Researcher: The target is ferredoxin, with this sequence: MAYKIEINGAECISCGVCEATCPEVYKMNDEGKSVPIQPVIEDLGCAQEAADNCPVQCITITEQ
The starting binder is a 124-residue nanobody: QVKLEESGGGSVQTGGSLRLTCAASGRIDDLIFQGWFRQAPGKEREFVSGITWRGNPAGYADSVKGRFTISRDNAKNTVDLQMNSLKPEDTAIYYCAALEMYYRGSKSRVYFYWGQGTQVTVSS

The two are predicted to dock like this:
Amino acid sequence: MAYKIEINGAECISCGVCEATCPEVYKMNDEGKSVPIQPVIEDLGCAQEAADNCPVQCITITEQ
Amino acid sequence: QVKLEESGGGSVQTGGSLRLTCAASGRIDDLIFQGWFRQAPGKEREFVSGITWRGNPAGYADSVKGRFTISRDNAKNTVDLQMNSLKPEDTAIYYCAALEMYYRGSKSRVYFYWGQGTQVTVSS
């Protein structure tokens, strides 16, 4: 099962919640924006929890 | 409980500068983020700039990049927003925000705290 992670960087408020919740899936880039470490992952792990906690809901995860 | 107090707002002419300060007090140990949002009359509140406790690079909205600089003073628990080259479009109420992250069982949760806001007015 594969999952695609998409992040709307323009809406990201640089709060760091995604990296703090799920550092194996998300990191903050040099502009302070959340990006996925890999855009497609095999196991969700904590990825959905981080997306749910995003205060602006800028993370979308879709099953492929 | 976290309390946020803004200061430094006011009126300036186009091209001027202002420095806003947000002081956090109370139970601040679980804060992971402090930042600034603004709301102009008739518009939705929008992100301006923010900084984390984790040492990540500061974030900026595209409309303020290069003109605004955010900084944090850990000793005072303050976050400052230096606003340069101000434009009439920057006129808004500026709100300090802070985000607490905590665990309830194995699940993480987040909570936002908001200041009362400070008016910034930029005249032509």
Where do they meet?

Modeller: With each chain numbered sequentially, the site covers the target's loop from Ile13 to Cys15, helical residues Val17, Glu19, Ala20, Thr21, Glu49 and Asn53, and the nearby Met28, Asp30 and Pro55. All three binder CDRs touch it, and framework residues Phe37 and Phe47 rest on target Ile13. Every structure here is computed, and each effect reflects a prediction model's score for the interface rather than a measurement.

Researcher: The first step changes the binder with p.Arg109Ser and p.Phe112Trp. What happens?

Modeller: The variant is inferior by the score. In CDR3, Arg109 only grazes target Asn53, while Phe112 lies against target Pro55. The larger indole may fit poorly there, but the variant's placement is too uncertain to tell. The starting design remains the parent sequence.

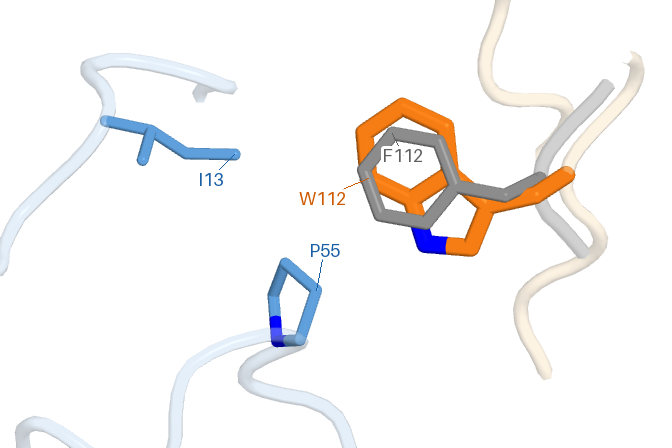
The change p.Phe112Trp near target Ile13 and Pro55, with the old side chain gray, the new one orange and target residues blue. These views use one predicted model apiece and draw its polar contacts as dashes; some don't hold up in repeat predictions, and the text doesn't count them.

Researcher: What about p.Phe33Ile with p.Arg54Lys?

Modeller: It comes out far behind in the prediction and is dropped. In the parent, Phe33 of CDR1 covers target Ser14 and Cys15, and Arg54 of CDR2 forms a salt bridge with Glu19 and touches Ala20. No reliable complex emerges. Isoleucine lacks a broad ring and lysine a forked hydrogen-bonding group, so either loss could matter.

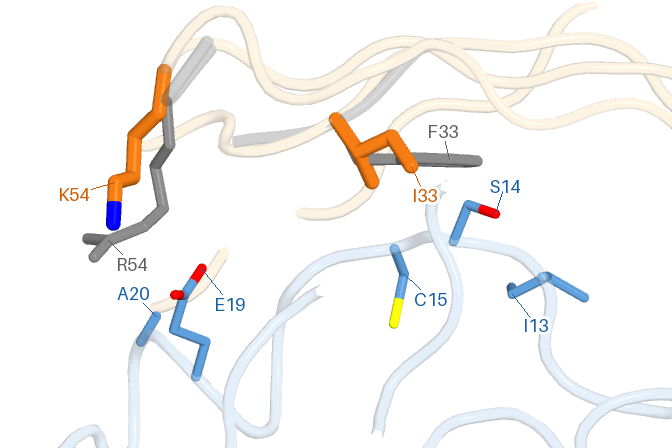
The changes p.Phe33Ile and p.Arg54Lys near target Ser14, Cys15, Glu19 and Ala20.

Researcher: And p.Ile32Met with p.Gly59Tyr?

Modeller: The predicted effect is negative, so the parent stays. Binder Ile32 leans on target Val17, and Gly59 in CDR2 skims Ser14 and Glu31. A tyrosine may lack room there, though the model cannot dock this variant with confidence.

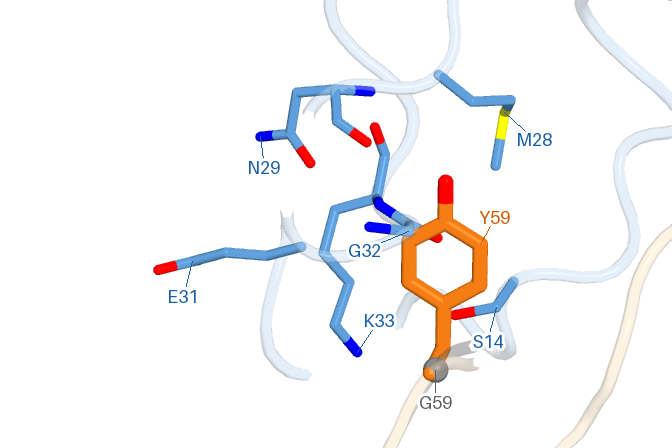
The change p.Gly59Tyr, overlaid on the parent's pose, near target Ser14 and Glu31.

Researcher: How does p.Gly59Lys fare alongside p.Tyr103Val?

Modeller: It underperforms badly in silico and is set aside. Tyr103 in CDR3 has only a glancing contact with target Ala20, and the new arrangement is unresolved. Lysine might seem suited to target Glu31, but both replacements of Gly59 add bulk, which suggests limited space.

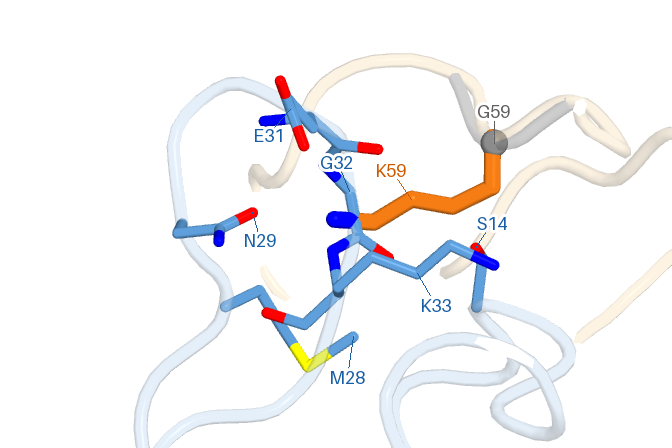
The change p.Gly59Lys, overlaid on the parent's pose, near target Glu31 and Lys33.

Researcher: Next come p.Pro57His and p.Val110Lys.

Modeller: These are predicted to be very damaging and are not kept. Binder Pro57 in CDR2 sits against target Asp30, and Val110 in CDR3 against Val17 and Asn53. The variant has no dependable pose, but placing a charge against nonpolar Val17 is a plausible cost.

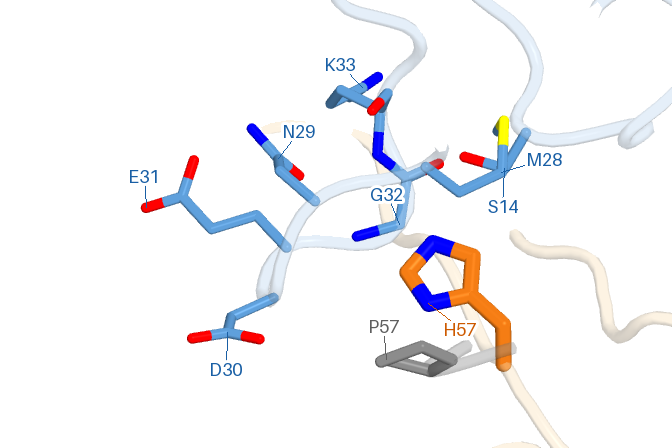
The change p.Pro57His, overlaid on the parent's pose, near target Met28 and Asp30.

Researcher: What if p.Pro57Glu accompanies p.Ala58Leu?

Modeller: That pair comes out behind, leaving the parent unchanged. Binder Ala58 just brushes target Glu31 and Gly32. Glutamate at 57 could be repelled by the acidic Asp30 that proline touches, although no trustworthy geometry is available to check this.

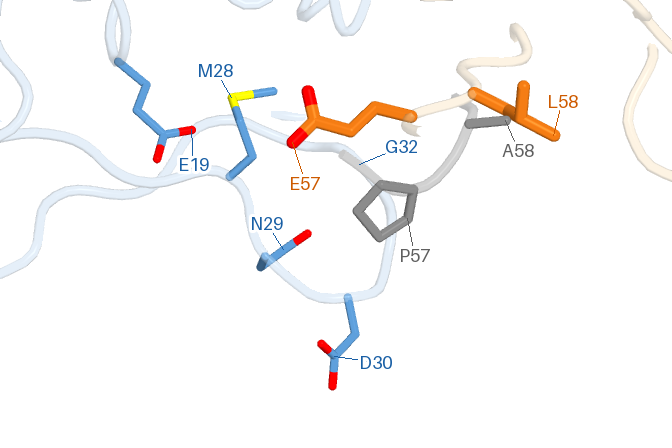
The changes p.Pro57Glu and p.Ala58Leu near target Glu19, Asp30 and Gly32.

Researcher: What do p.Phe33Trp and p.Ser108Ile do?

Modeller: They are superior by the score and enter the parent sequence. Where Phe33 covered target Ser14 and Cys15, Trp33 lies on Ile13 and Cys15 and hydrogen-bonds to the Ile13 backbone, as its ring NH allows. In CDR3, Ser108 hydrogen-bonded to target Glu49 and Asn53. Ile108 keeps only the bond from its backbone to Asn53, but adds packing on Thr21.

Elsewhere, binder Pro57 reaches target Gly32, Ile32 and Leu99 leave target Val17, and Asn56 loses its hydrogen bond to Glu19. The new contacts seem to outweigh the losses, though neither change can be credited alone.

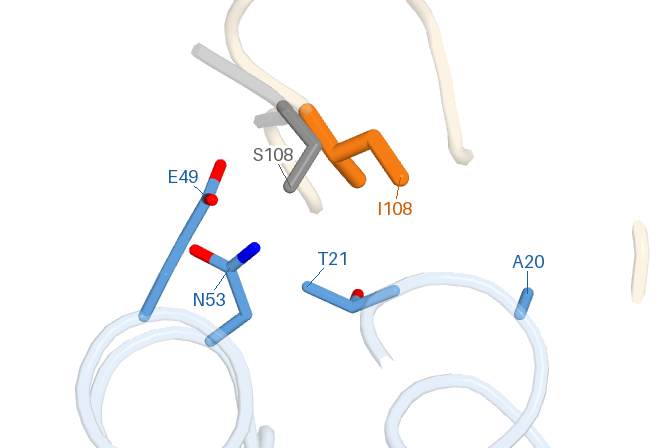
The change p.Ser108Ile near target Thr21, Glu49 and Asn53.

Researcher: On that background, what about p.Ala58Leu and p.Leu99Ile?

Modeller: The result is inferior by the score and is discarded. Leu58 gives up alanine's faint contact with target Glu31, while Ile99 in CDR3 meets Cys15 and Pro55 just as leucine does. Binder Met101 gains target Val17, but Asn56 loses Met28 and Ile108 loses its backbone bond to Asn53. Those indirect losses may explain the decline.

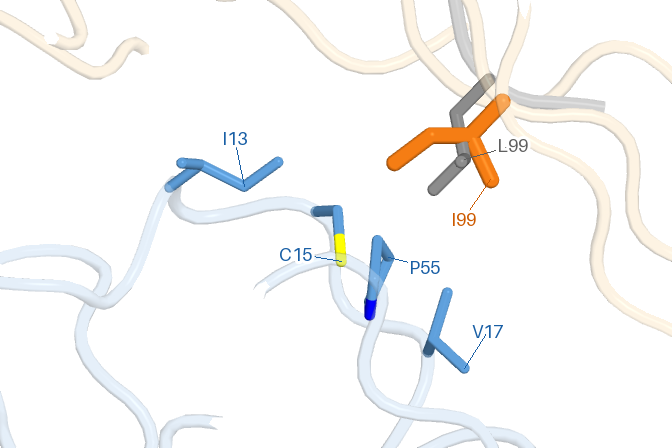
The change p.Leu99Ile near target Cys15, Val17 and Pro55.

Researcher: How about p.Thr52Asn and p.Pro57Arg?

Modeller: This variant outperforms the parent in silico and replaces it. Proline touched target Asp30 and Gly32, whereas Arg57 lies along Met28 and Gly32 and hydrogen-bonds to the backbone of Ser14 and Cys15. Its long stem and hydrogen-bond donors plausibly suit this mixed surface. Also in CDR2, Asn52 gives up threonine's contact with target Cys15, and Asn56 leaves Met28. Arginine is the likelier contributor, but it is not tested alone.

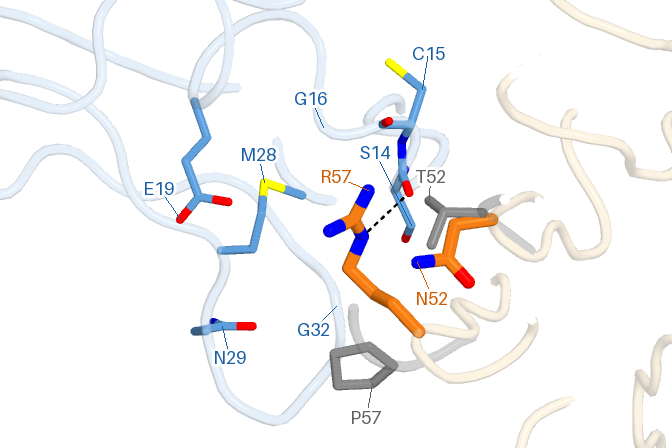
The changes p.Pro57Arg and p.Thr52Asn near target Ser14, Cys15, Met28 and Gly32.

Researcher: The next step pairs p.Gly50Glu with p.Ile108Leu.

Modeller: The predicted effect is strongly negative, and neither is retained. In the parent, Gly50 of CDR2 grazes target Ile13 and Ile108 rests on Thr21. The variant cannot be placed reliably, but a carboxylate beside hydrophobic Ile13 may be costly.

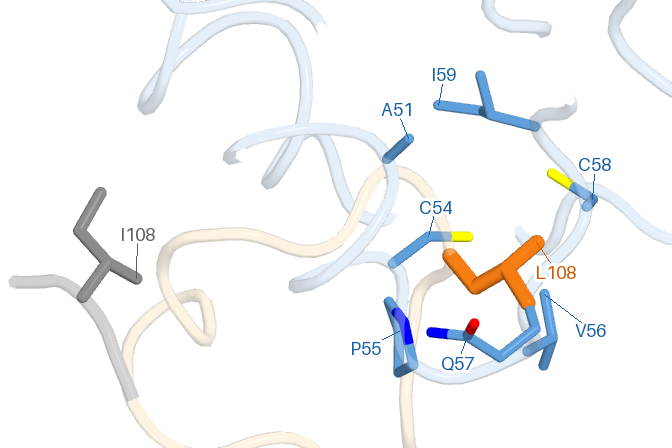
The change p.Ile108Leu, overlaid on the parent's pose, with target Ala51, Cys54, Pro55 and Val56.

Researcher: And p.Leu99Met with p.Val110Ile?

Modeller: They come out far behind, so the parent stands. Met99 adds target Val17 to leucine's contacts with Cys15 and Pro55, and Ile110 adds Asn53 to valine's contact with Val17. Yet binder Arg57 loses its bond to Ser14 and its contact with Gly32, and Met101 leaves Ala20. Extra bulk may shift the binder, trading local gains for losses elsewhere.

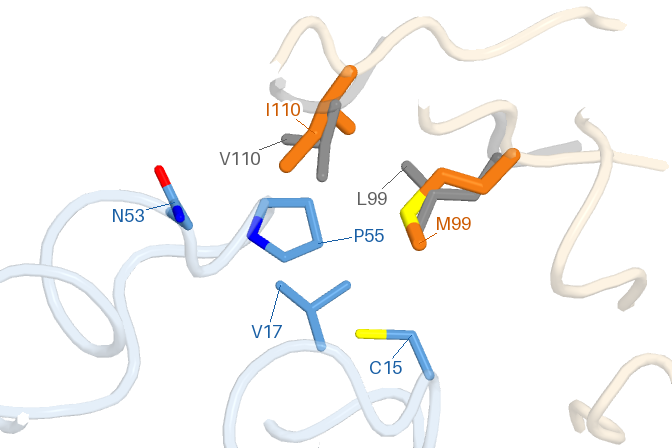
The changes p.Leu99Met and p.Val110Ile near target Cys15, Val17, Asn53 and Pro55.

Researcher: What follows from p.Arg57Lys and p.Ile108Ala?

Modeller: The pair is far inferior by the score and goes no further. Lys57 holds none of arginine's contacts with target Ser14, Cys15, Met28 and Gly32, so positive charge alone seems insufficient. Ala108 makes a backbone bond to Asn53 but loses the packing on Thr21.

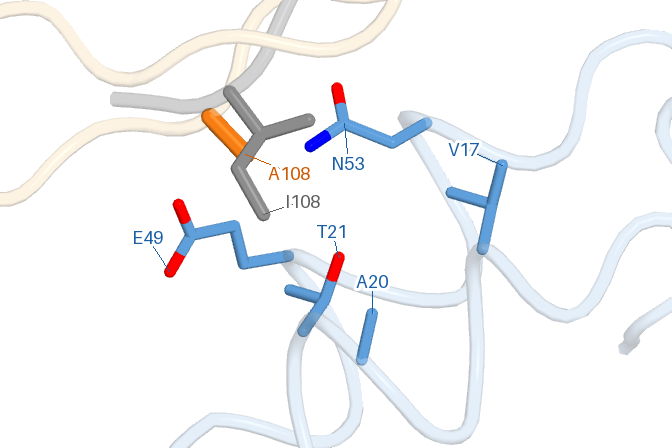
The change p.Ile108Ala near target Thr21 and Asn53.

Researcher: What about p.Gly50Glu with p.Phe112Leu?

Modeller: This is predicted to be highly damaging and is left behind. The parent's Phe112 now spans target Ile13, Pro55 and Val56, and the variant's contacts are uncertain. Both pairs containing Glu50 fall sharply, which casts suspicion on an acid near Ile13 without clearing the leucine.

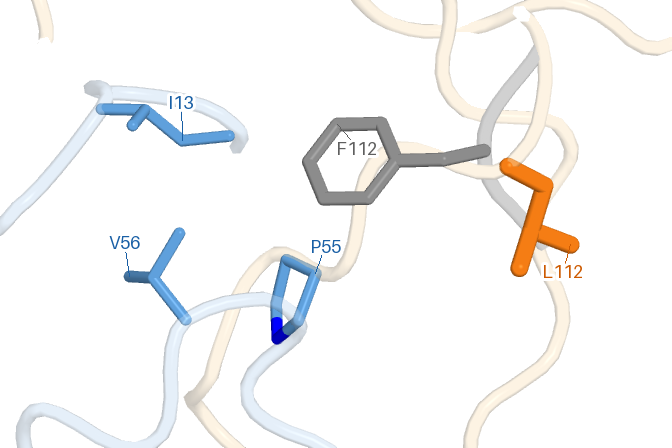
The change p.Phe112Leu, overlaid on the parent's pose, near target Ile13, Pro55 and Val56.

Researcher: And p.Arg57Gly with p.Ile108Val?

Modeller: It underperforms by a wide margin in silico, and the parent is kept. Gly57 has no side chain to replace arginine's contacts. Val108 bonds through its backbone to target Asn53 but, like alanine, misses Thr21, and binder Phe112 loses Val56. Shortening these side chains probably leaves too little touching the target.

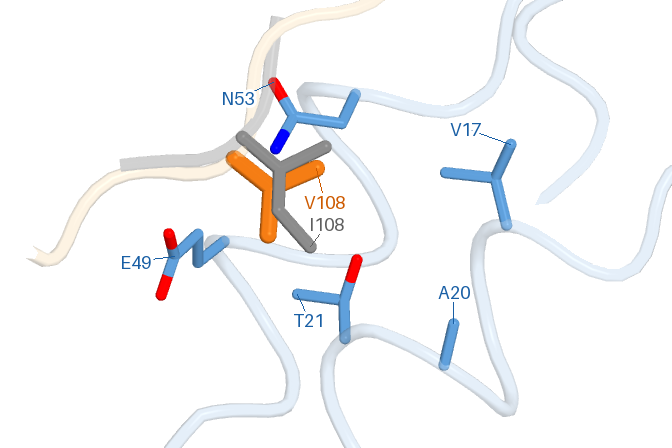
The change p.Ile108Val near target Thr21 and Asn53.

Researcher: How do p.Trp33Tyr and p.Arg57Phe compare?

Modeller: They come out behind and are not adopted. Tyr33 preserves tryptophan's contacts, including the bond to the target's Ile13 backbone, and adds Ser14. Phe57 lies across Ser14, Cys15, Gly16 and Met28, but its ring cannot make arginine's hydrogen bonds. Binder Asn52 gains a bond to the Cys15 backbone and Leu99 regains Val17, while Phe112 loses Val56. Losing arginine's polar group may matter, but the contacts give no clear answer.

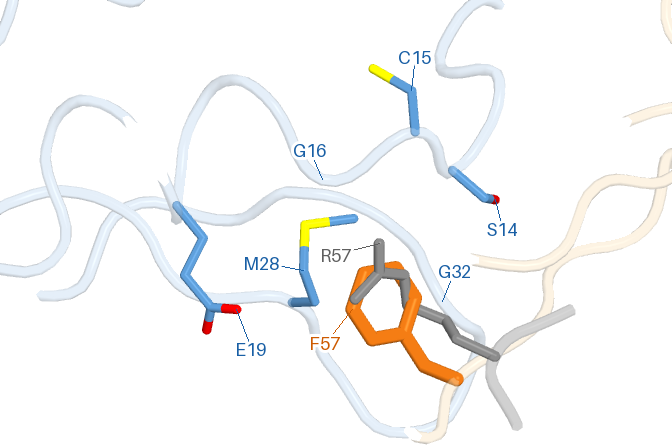
The change p.Arg57Phe near target Ser14, Cys15, Gly16 and Met28.

Researcher: What happens with p.Ala58Thr and p.Phe112Met?

Modeller: They are predicted to be advantageous and join the parent sequence. Thr58, like alanine, only skims target Ser14, Glu31 and Gly32. Met112 keeps Pro55 but gives up Ile13 and Val56, and binder Phe37 picks up Val56. Arg57 loses its bonds to the Ser14 and Cys15 backbone, though in this design it forms a salt bridge with target Glu19. Flexible methionine may let the interface resettle, but the contacts do not clearly explain the gain.

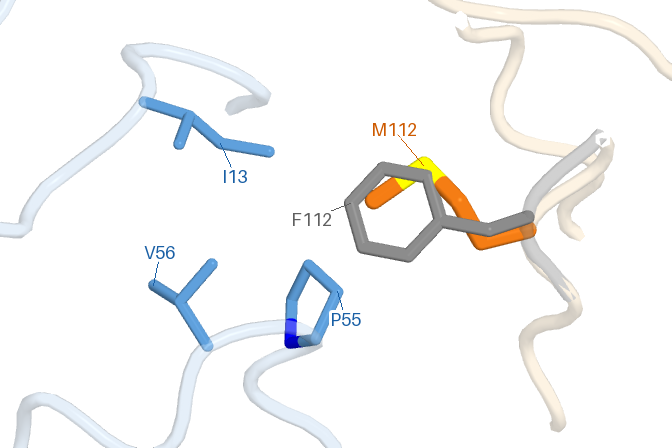
The change p.Phe112Met near target Ile13, Pro55 and Val56.

Researcher: And p.Trp33Arg with p.Val110Thr?

Modeller: The predicted effect is strongly negative, so the parent is unchanged. In it, Trp33 engages target Ile13 and Cys15, and Val110 rests on Val17. No credible complex is found for the variant. Both changes put polar groups on nonpolar patches, a likely penalty.

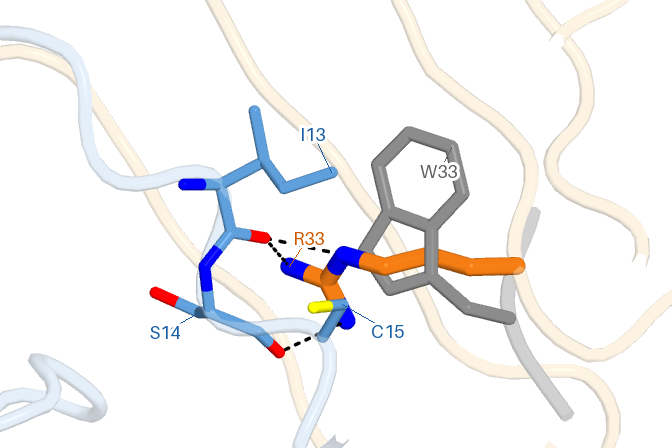
The change p.Trp33Arg near target Ile13, Ser14 and Cys15.

Researcher: Which design is best overall?

Modeller: The one carrying p.Phe33Trp, p.Thr52Asn, p.Pro57Arg, p.Ala58Thr, p.Ser108Ile and p.Phe112Met. It is far superior to the start by the score, with a confidently predicted interface, although real binding is unknown.
Its sequence is: QVKLEESGGGSVQTGGSLRLTCAASGRIDDLIWQGWFRQAPGKEREFVSGINWRGNRTGYADSVKGRFTISRDNAKNTVDLQMNSLKPEDTAIYYCAALEMYYRGSKIRVYMYWGQGTQVTVSS

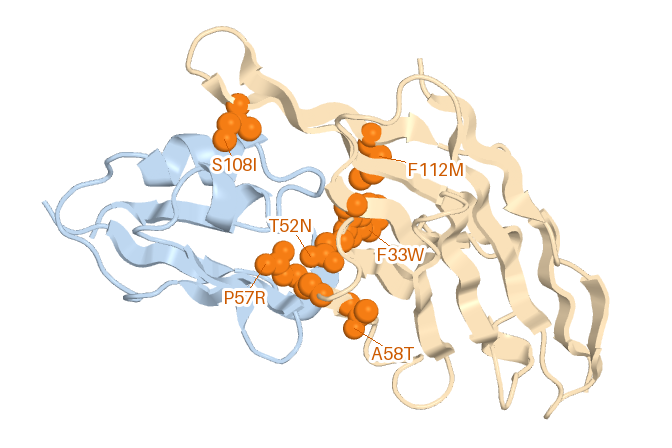
The whole final complex, with the target pale blue, the binder pale orange and side chains that differ from the start as orange spheres.

Researcher: What does this target want from a binder?

Modeller: The predictions favor hydrophobic cover with a few well-placed polar contacts. Binder Trp33, Phe37 and Phe47 gather around target Ile13, with position 33 supplying both a ring and a hydrogen bond to the target's backbone. Arginine at 57 lies on Ser14, Met28 and Gly32 while pairing with Glu19. CDR3 supplies aliphatic side chains: Leu99 on Cys15 and Pro55, Met101 on Ala20, Ile108 on Thr21, Val110 on Val17 and Met112 on Pro55.

Since every step pairs its changes, the cautions are inferences. The predictions disfavor large or charged replacements for binder Gly50 and Gly59, leucine at 58, arginine at 33, polar side chains at 110, shorter ones at 108, and giving up Arg57. They also disfavor added packing at 99 and 110 that costs contacts elsewhere.